# Mutations in a minibinder against a Myroides tissue inhibitor of metalloproteinase

The target was the tissue inhibitor of metalloproteinase from Myroides.

Target sequence: MKNPLFLILFLCSSVFVHAQKKCTIDYEIVNDSTNVRKTNDVLVYEEIKERGSNTLFFSLIKSDDNHFLHVQLIQKSQDFIPITCVNYRSIISFKLNNGRVLSTYYIGDEKCDTYIYDKENKNNIRILSTSFLLKTEDLQYLKESPIEKVQVRYANQAIPYTIKKELESTQLEVNSQPSAFFIDNIPCLLQ

Starting binder: RRKLTLEDVRELRREFYEALAAFRRRISSSSSKSSSSNLFAYIRFASSREDFFETLLHALRSQ

A model of the two together, with the target as the first chain:
Amino acid sequence: MKNPLFLILFLCSSVFVHAQKKCTIDYEIVNDSTNVRKTNDVLVYEEIKERGSNTLFFSLIKSDDNHFLHVQLIQKSQDFIPITCVNYRSIISFKLNNGRVLSTYYIGDEKCDTYIYDKENKNNIRILSTSFLLKTEDLQYLKESPIEKVQVRYANQAIPYTIKKELESTQLEVNSQPSAFFIDNIPCLLQ
Amino acid sequence: RRKLTLEDVRELRREFYEALAAFRRRISSSSSKSSSSNLFAYIRFASSREDFFETLLHALRSQ
Repeated sequence: MKNPLFLILFLCSSVFVHAQKKCTIDYEIVNDSTNVRKTNDVLVYEEIKERGSNTLFFSLIKSDDNHFLHVQLIQKSQDFIPITCVNYRSIISFKLNNGRVLSTYYIGDEKCDTYIYDKENKNNIRILSTSFLLKTEDLQYLKESPIEKVQVRYANQAIPYTIKKELESTQLEVNSQPSAFFIDNIPCLLQ
Repeated sequence: RRKLTLEDVRELRREFYEALAAFRRRISSSSSKSSSSNLFAYIRFASSREDFFETLLHALRSQ
């Protein structure tokens, strides 16, 4: 007769594995010849201003052997918001805490943000959702160290974003760990 | 096994827009939720998923 203590130990191991999961898959198609995944969007930067806010979201996309960083920039303001685009010159650069610098490249046609008016709050809203190519060999380096800084080179300007270890957004009612984004999400993408 | 094709991605995109329209109808009929909060959630979800499909189409075309 087997010792029930061994069954309890196996169950505890399963609980520890689930408790360490730090990422969620938004959408996937996986079979013998296809591996397509997208991780959930994670808030990685928020700046609250007197008359608006700027937020940045990241997620990861795998399409077979190709990897992408999905980026969503959302600008809210009671004032005019200039249009933001990405084009063939656009790059996202990461400075990791270990001092390593890595870059991702925009490879699509020129893409600009979408304008929406929030009538209830009298806010202008501009949303840019776009994806940058991640080199497969860089994935191992991205998951080794937290992010310190991100620079996005948009079509007309480069904007640096300082990345926090912990981010609490009252307006969005979410909490995140932006500096650990790649550490947390690359394992989900590659599973 | 068959690889994901451009037509497959277009069909998934169509199914998504149908689901999105259904979601939009549900939030429009609710009077107890902030319309601004629902609008923001809707826009974020729609824009993120549209870029995902565009990214898949781009990846398939480069094969």

All structures and outcomes here reflect computed predictions of the interface, not laboratory measurements.

## Glu15 to Val

Changing Glu15 to Val in the binder's first helix had a large negative predicted effect relative to the starting design. Glu15 had no stable contact with the target, yet the mutant could not be placed reliably. The contacts did not explain this.

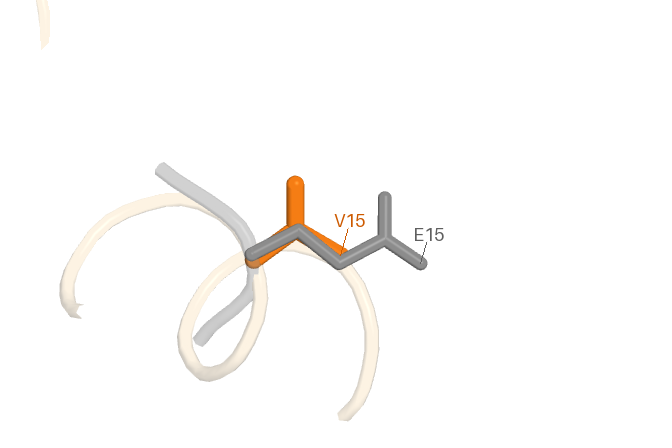
Glu15 to Val overlaid on the earlier pose, with the old side chain gray and the new orange; target residues, blue elsewhere, are too distant to appear. Only one of the repeated predictions is pictured each time, with dashes for its possible hydrogen bonds; only those that persist from model to model count as bonds in the text.

## Arg2 to Leu and Ser48 to His

This double mutant was expected to be a much weaker binder than the starting design. Binder Arg2, in the N-terminal loop, had only grazed the target, whereas Ser48, in the second helix, had hydrogen-bonded to target Lys38, Asp41 and His70. No dependable binding mode emerged. Histidine may have crowded that polar site, although neither mutation was tested alone.

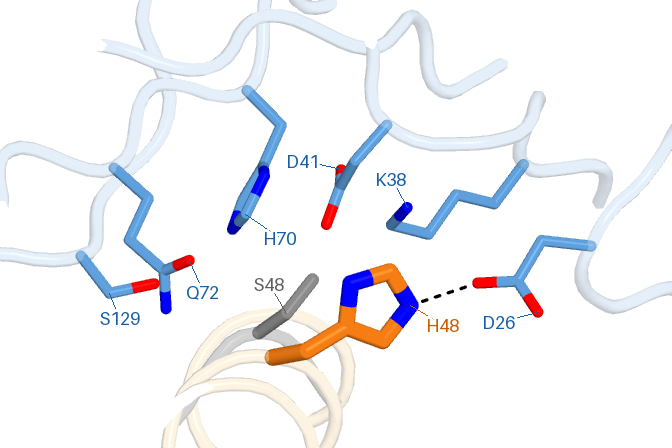
Ser48 to His among target Asp26, Lys38, Asp41 and His70.

## Arg2 to Lys

The predicted effect of Arg2 to Lys was neutral, so the starting design remained the current lead. Both side chains brushed target Asn31, Ser33 and Thr34, as seemed reasonable for two long, positively charged residues at a loosely held edge.

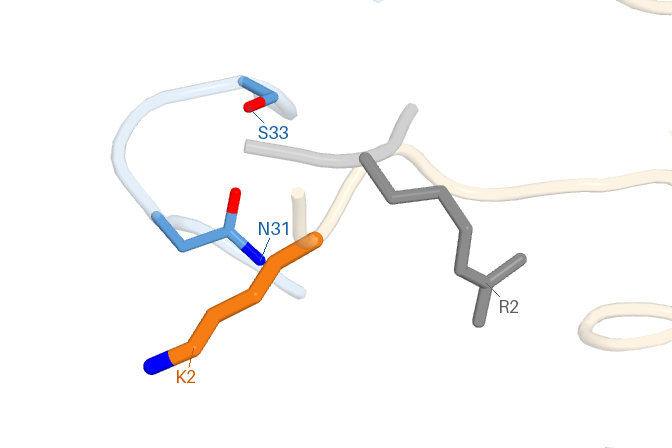
Arg2 to Lys near target Asn31 and Ser33.

## Arg1 to Ala and Thr55 to Asn

Together, these mutations had a strongly negative predicted effect. Binder Arg1 had rested against target Asp32, while Thr55, in the second helix, had lain against target Ile61 and Phe68 and hydrogen-bonded to Ser131. The mutant's position on the target was uncertain. Asparagine lacks threonine's methyl group and may have suited this partly hydrophobic patch less well, but losing Arg1 could also have mattered.

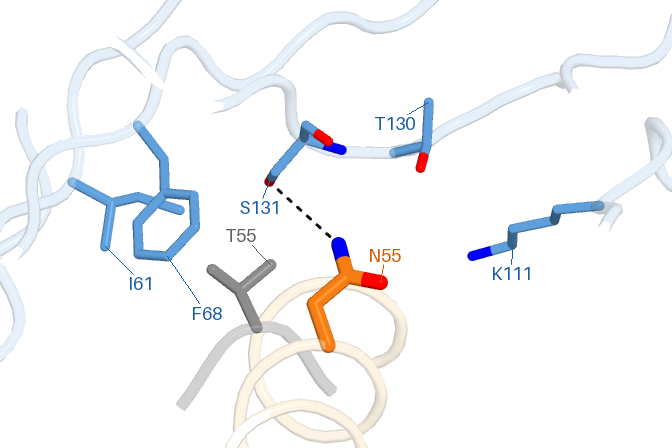
Thr55 to Asn beside target Ile61, Phe68 and Ser131.

## Leu12 to Val, Phe40 to Leu and Ser62 to Arg

This triple mutant was expected to be a stronger binder and became the current lead. In the binder's first helix, Val12 settled against target Tyr27, which Leu12 had only skimmed. In the second, Leu40 kept the contact that Phe40 had made with target Ile125 but gave up Ile74 and Lys76. Arg62 hydrogen-bonded to target Asn66 and touched Leu133, whereas the short serine had no consistent partner.

Elsewhere, binder Glu15 gained a hydrogen bond to target Tyr27, and the backbone hydrogen bond involving binder Leu4 switched from target Thr34 to Asp64. No single mutation could be credited.

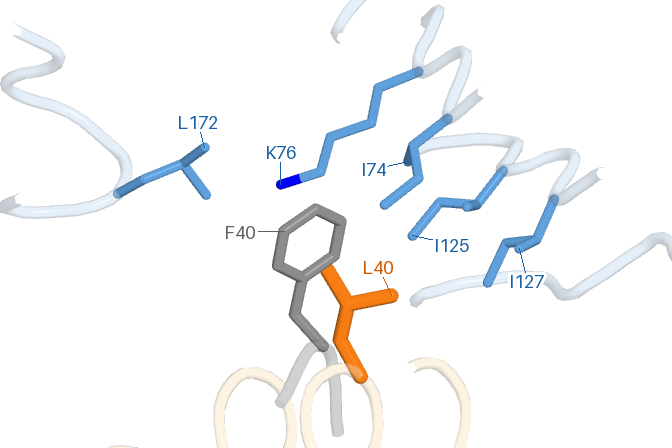
Phe40 to Leu near target Ile74, Lys76, Ile125 and Ile127.

## Phe16 to Leu

Phe16 to Leu gave what was expected to be a much weaker binder than the current lead. Neither side chain at this first-helix position held a steady target contact, but binder Ser47 lost its hydrogen bond to target Ser129, and binder Arg49 left target Tyr27 and approached the like-charged Lys38. The effect was probably indirect, perhaps through the packing of the binder's own helices.

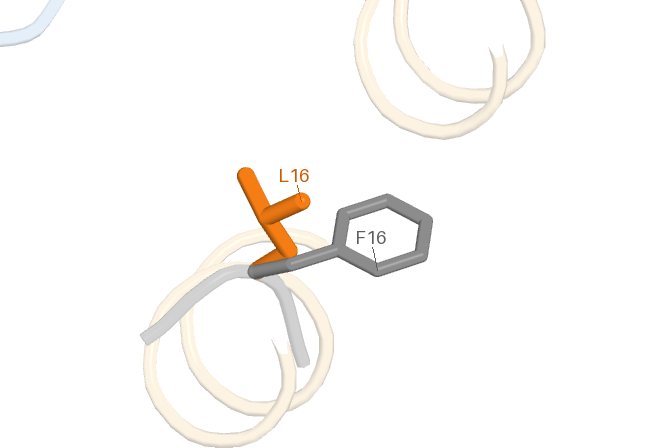
Phe16 to Leu, with no target residue near enough to show.

## Asp8 to Ala and Glu15 to Val

The predicted effect of this pair was large and positive, and both mutations were carried forward. Binder Ala8 sat against target Ser33, whereas Asp8 had hardly reached Thr34. At position 15, a hydrogen bond to target Tyr27 gave way to hydrophobic contact with Ile29. More of the first helix engaged: binder Glu7, Glu11 and Phe16 met target Ser33, Asn31 and Tyr27, respectively, although Val12 lost its contact with Tyr27.

Removing two carboxylates may have let this helix lie against a partly nonpolar surface. However, Glu15 to Val alone had been strongly unfavorable in the starting design. Either its effect depended on Ala8 or the earlier mutations, or Ala8 supplied the gain.

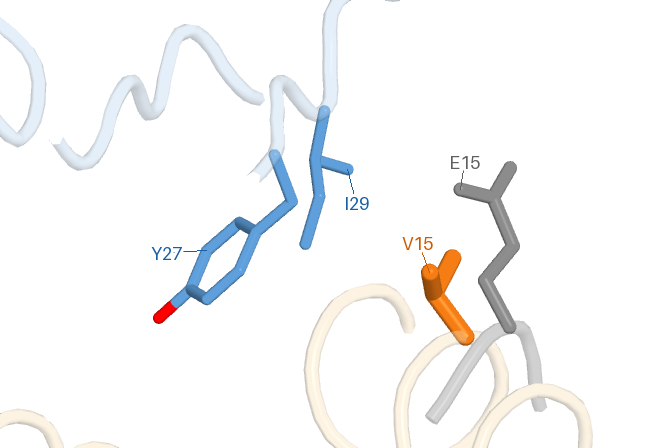
Glu15 to Val beside target Tyr27 and Ile29.

## Phe16 to Trp

Enlarging Phe16 to Trp had a strongly negative predicted effect. In the current lead, Phe16 lay against target Tyr27 and Ile29. Tryptophan kept neither contact, and binder Glu7, Glu11 and Val15 also lost interactions. Since leucine had fared poorly in the previous lead, this position appeared to need the size and shape of phenylalanine, beyond simple hydrophobicity.

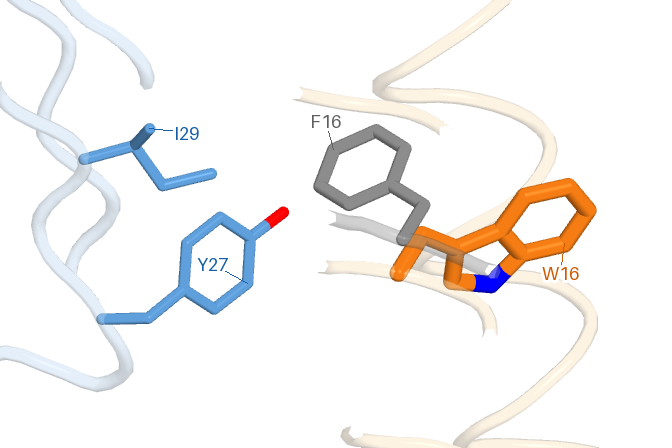
Phe16 to Trp near target Tyr27 and Ile29.

## Val15 to Phe, Arg44 to Leu and Thr55 to Asn

Predicted binding was essentially unchanged by these three mutations, and they were not kept. Binder Phe15 still met target Ile29. Leu44 retained contact with target Phe57, Gln72 and Ile74 but lacked arginine's salt bridge to Asp41, and Asn55 lost threonine's contacts with target Phe68 and Ser131.

The binder also shifted, bringing its Leu39, Leu40 and Ile43 against target Asp118, Leu172 and Ile125, respectively. Gains may have offset losses, so the individual mutations were not necessarily neutral.

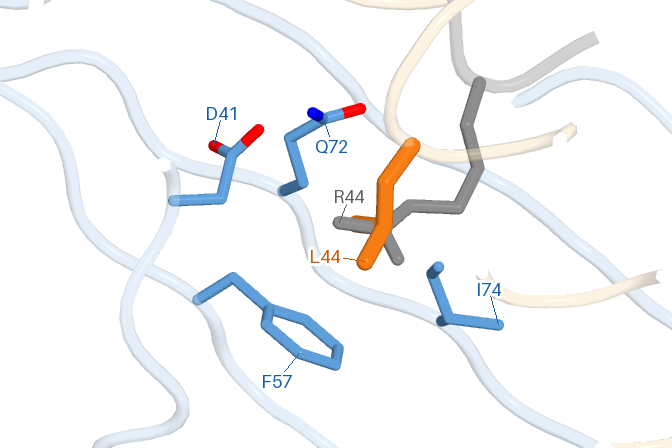
Arg44 to Leu among target Asp41, Phe57, Gln72 and Ile74.

## Ala8 to Leu

With Ala8 changed to Leu, the design was expected to be a weaker binder. Leucine reached target Ile29 and Thr34 in place of Ser33, while binder Val15 lost Ile29 and binder Glu11 lost its hydrogen bond to target Asn31. The added bulk may have displaced the first helix.

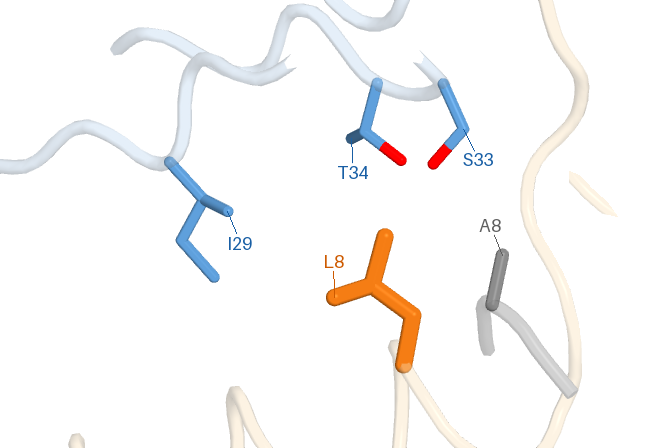
Ala8 to Leu near target Ile29, Ser33 and Thr34.

## His58 to Tyr

The predicted effect of His58 to Tyr was negative. Late in the binder's second helix, histidine had lain along the target loop of Ile107, Gly108 and Asp109. Tyrosine kept only Ile107 of these and added Phe68, while binder Glu7, Ala8 and Glu11 lost contacts. The larger ring possibly altered how the whole binder sat.

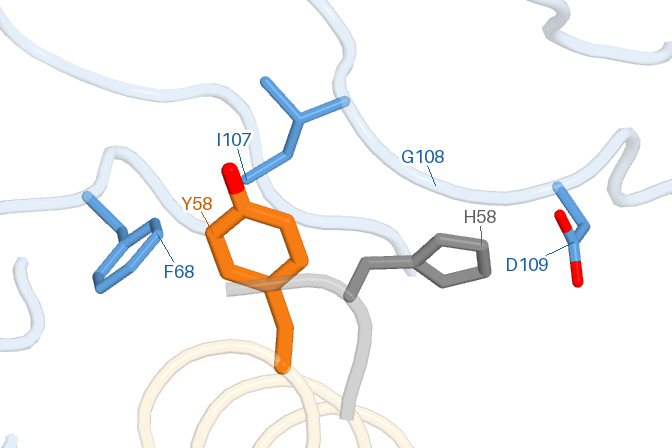
His58 to Tyr beside target Phe68, Ile107, Gly108 and Asp109.

## Arg44 to Asn and Arg49 to Tyr

Replacing both second-helix arginines was expected to give a far weaker binder. Binder Arg44 and Arg49 had formed salt bridges with target Asp41 and Asp26, respectively, and the mutant had no reliable placement. Neutral side chains cannot preserve those charge pairs. Because a mutant carrying Leu44 had been tolerated, the loss of nonpolar packing at 44 or of the charge at 49 seemed a likelier cause than the Asp41 bridge alone.

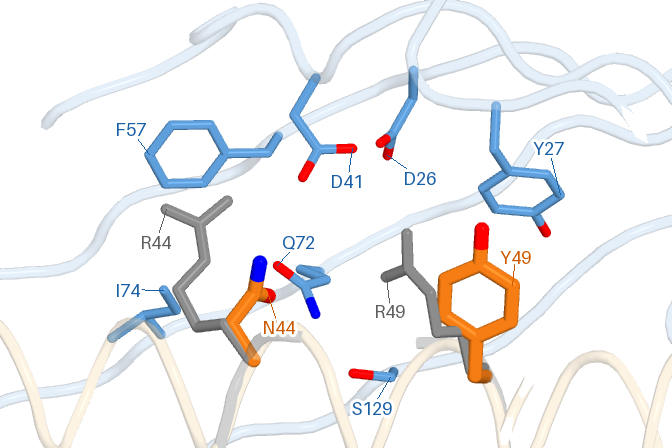
Arg44 to Asn and Arg49 to Tyr overlaid on the earlier pose, near target Asp26, Tyr27, Asp41 and Phe57.

## Leu40 to His and Arg49 to Met

A large negative effect was predicted for this mutant. Binder His40 exchanged leucine's contact with target Ile127 for Ile125 and hydrogen bonds to Lys76 and Asp118. Binder Met49 stayed against target Tyr27 but could not pair with Asp26, and several first-helix contacts disappeared. The result again suggested a role for the charge at 49, although a polar residue at 40 could equally have been responsible.

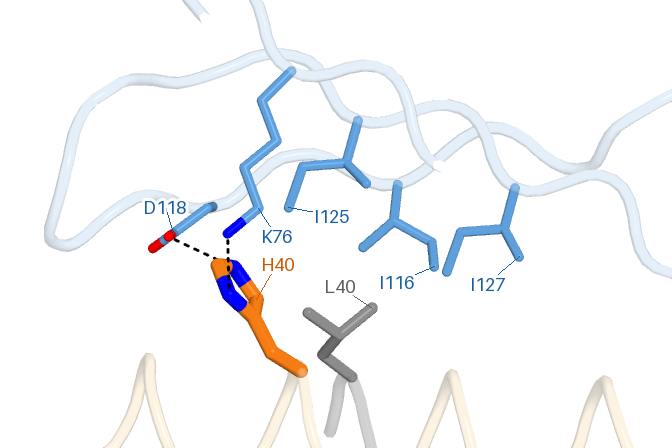
Leu40 to His among target Lys76, Asp118, Ile125 and Ile127.

## Asp51 to Arg

Asp51 to Arg was expected to weaken binding greatly. From the binder's second helix, aspartate had formed a salt bridge with target Lys111 and hydrogen bonds with His70 and Ser131, including the latter's backbone. The mutant could not be positioned with confidence. A long, positive side chain probably both disrupted this compact network and repelled Lys111.

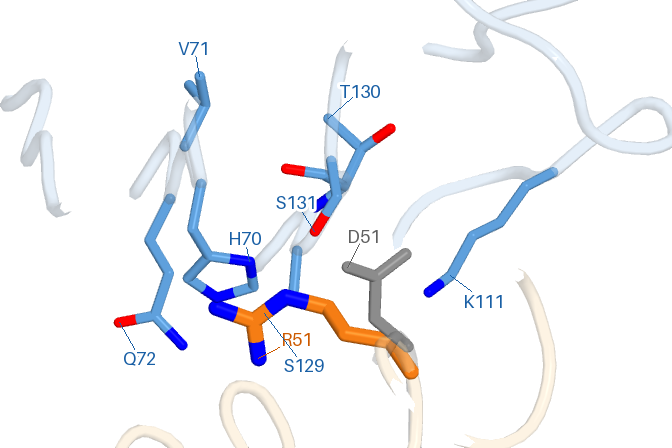
Asp51 to Arg overlaid on the earlier pose, beside target His70, Lys111 and Ser131.

## Phe52 to Val

Phe52 to Val had a positive predicted effect, and this mutant became the current lead. The second-helix phenylalanine had touched target Val36, Ile61, Ser63 and Phe68, whereas valine touched only Ile61. Binder Ala8 moved from target Ser33 to Thr34, and binder Ser36 gained packing against target Asp118. The smaller side chain may have let the helix seat more comfortably, though the contacts gave no clear explanation.

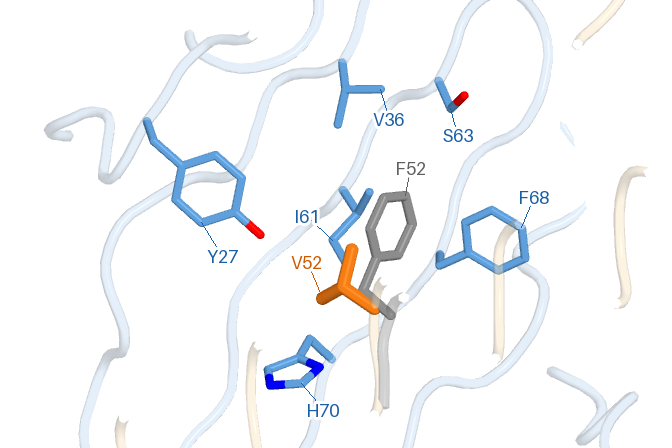
Phe52 to Val among target Val36, Ile61, Ser63 and Phe68.

## Arg2 to Lys in the Val52 background

Retested in the current lead, Arg2 to Lys left predicted binding about the same and was not retained. Lysine kept arginine's contact with target Asp64 and added a hydrogen bond to the backbone of Asp32. Such a bond from a terminal loop apparently contributed little.

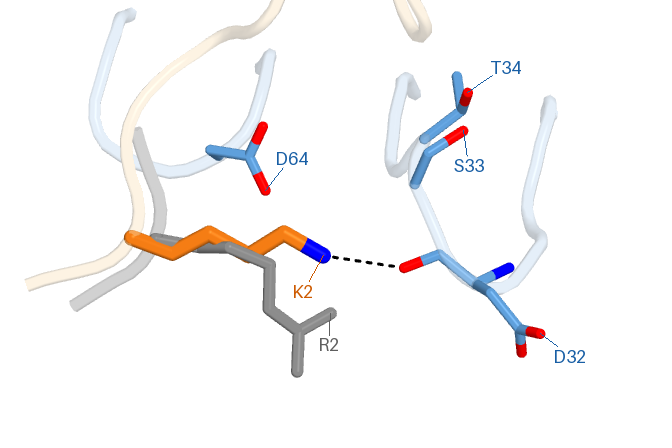
Arg2 to Lys near target Asp32 and Asp64.

## The final design and the target's preferences

The best design carried Asp8 to Ala, Leu12 to Val, Glu15 to Val, Phe40 to Leu, Phe52 to Val and Ser62 to Arg. Its interface was modelled with confidence, and it was expected to be a much stronger binder than the starting design.

Final binder: RRKLTLEAVREVRRVFYEALAAFRRRISSSSSKSSSSNLLAYIRFASSREDVFETLLHALRRQ

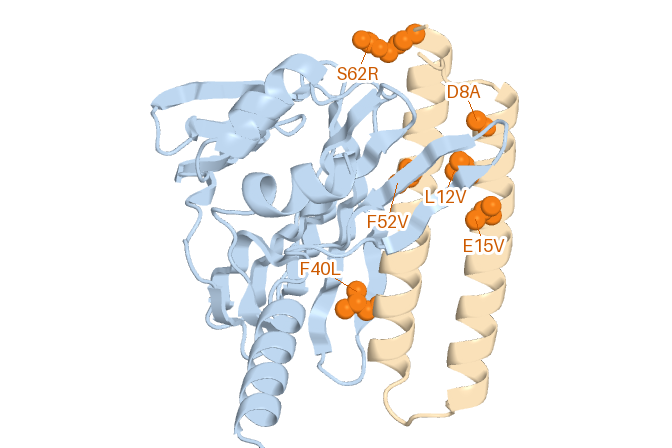
The final complex, with the target pale blue, the binder pale orange and the mutated side chains as orange spheres.

The predictions favored a second helix that matched the target's charges, with binder Asp51 and Glu54 facing target Lys111, Arg49 facing Asp26, and Arg44 facing Asp41. The evidence was most direct for Asp51, whereas Arg44 was replaceable by leucine in one combination. Small hydroxyl-bearing residues at binder positions 47, 48 and 55 accompanied these pairs. Aliphatic side chains covered the target's isoleucines: binder Leu39, Leu40 and Ile43 lay on the patch of Ile116, Ile125 and Ile127, and Val52 on Ile61.

On the first helix, the predictions favored a small Ala8, with Val12, Val15 and Phe16 forming a nonpolar face toward target Tyr27 and Ile29. They disfavored charge reversal at 51, combinations that removed Arg49 or Ser48, leucine or tryptophan at 16, and extra bulk at 8, 52 or 58, even where the larger side chain reached additional target residues.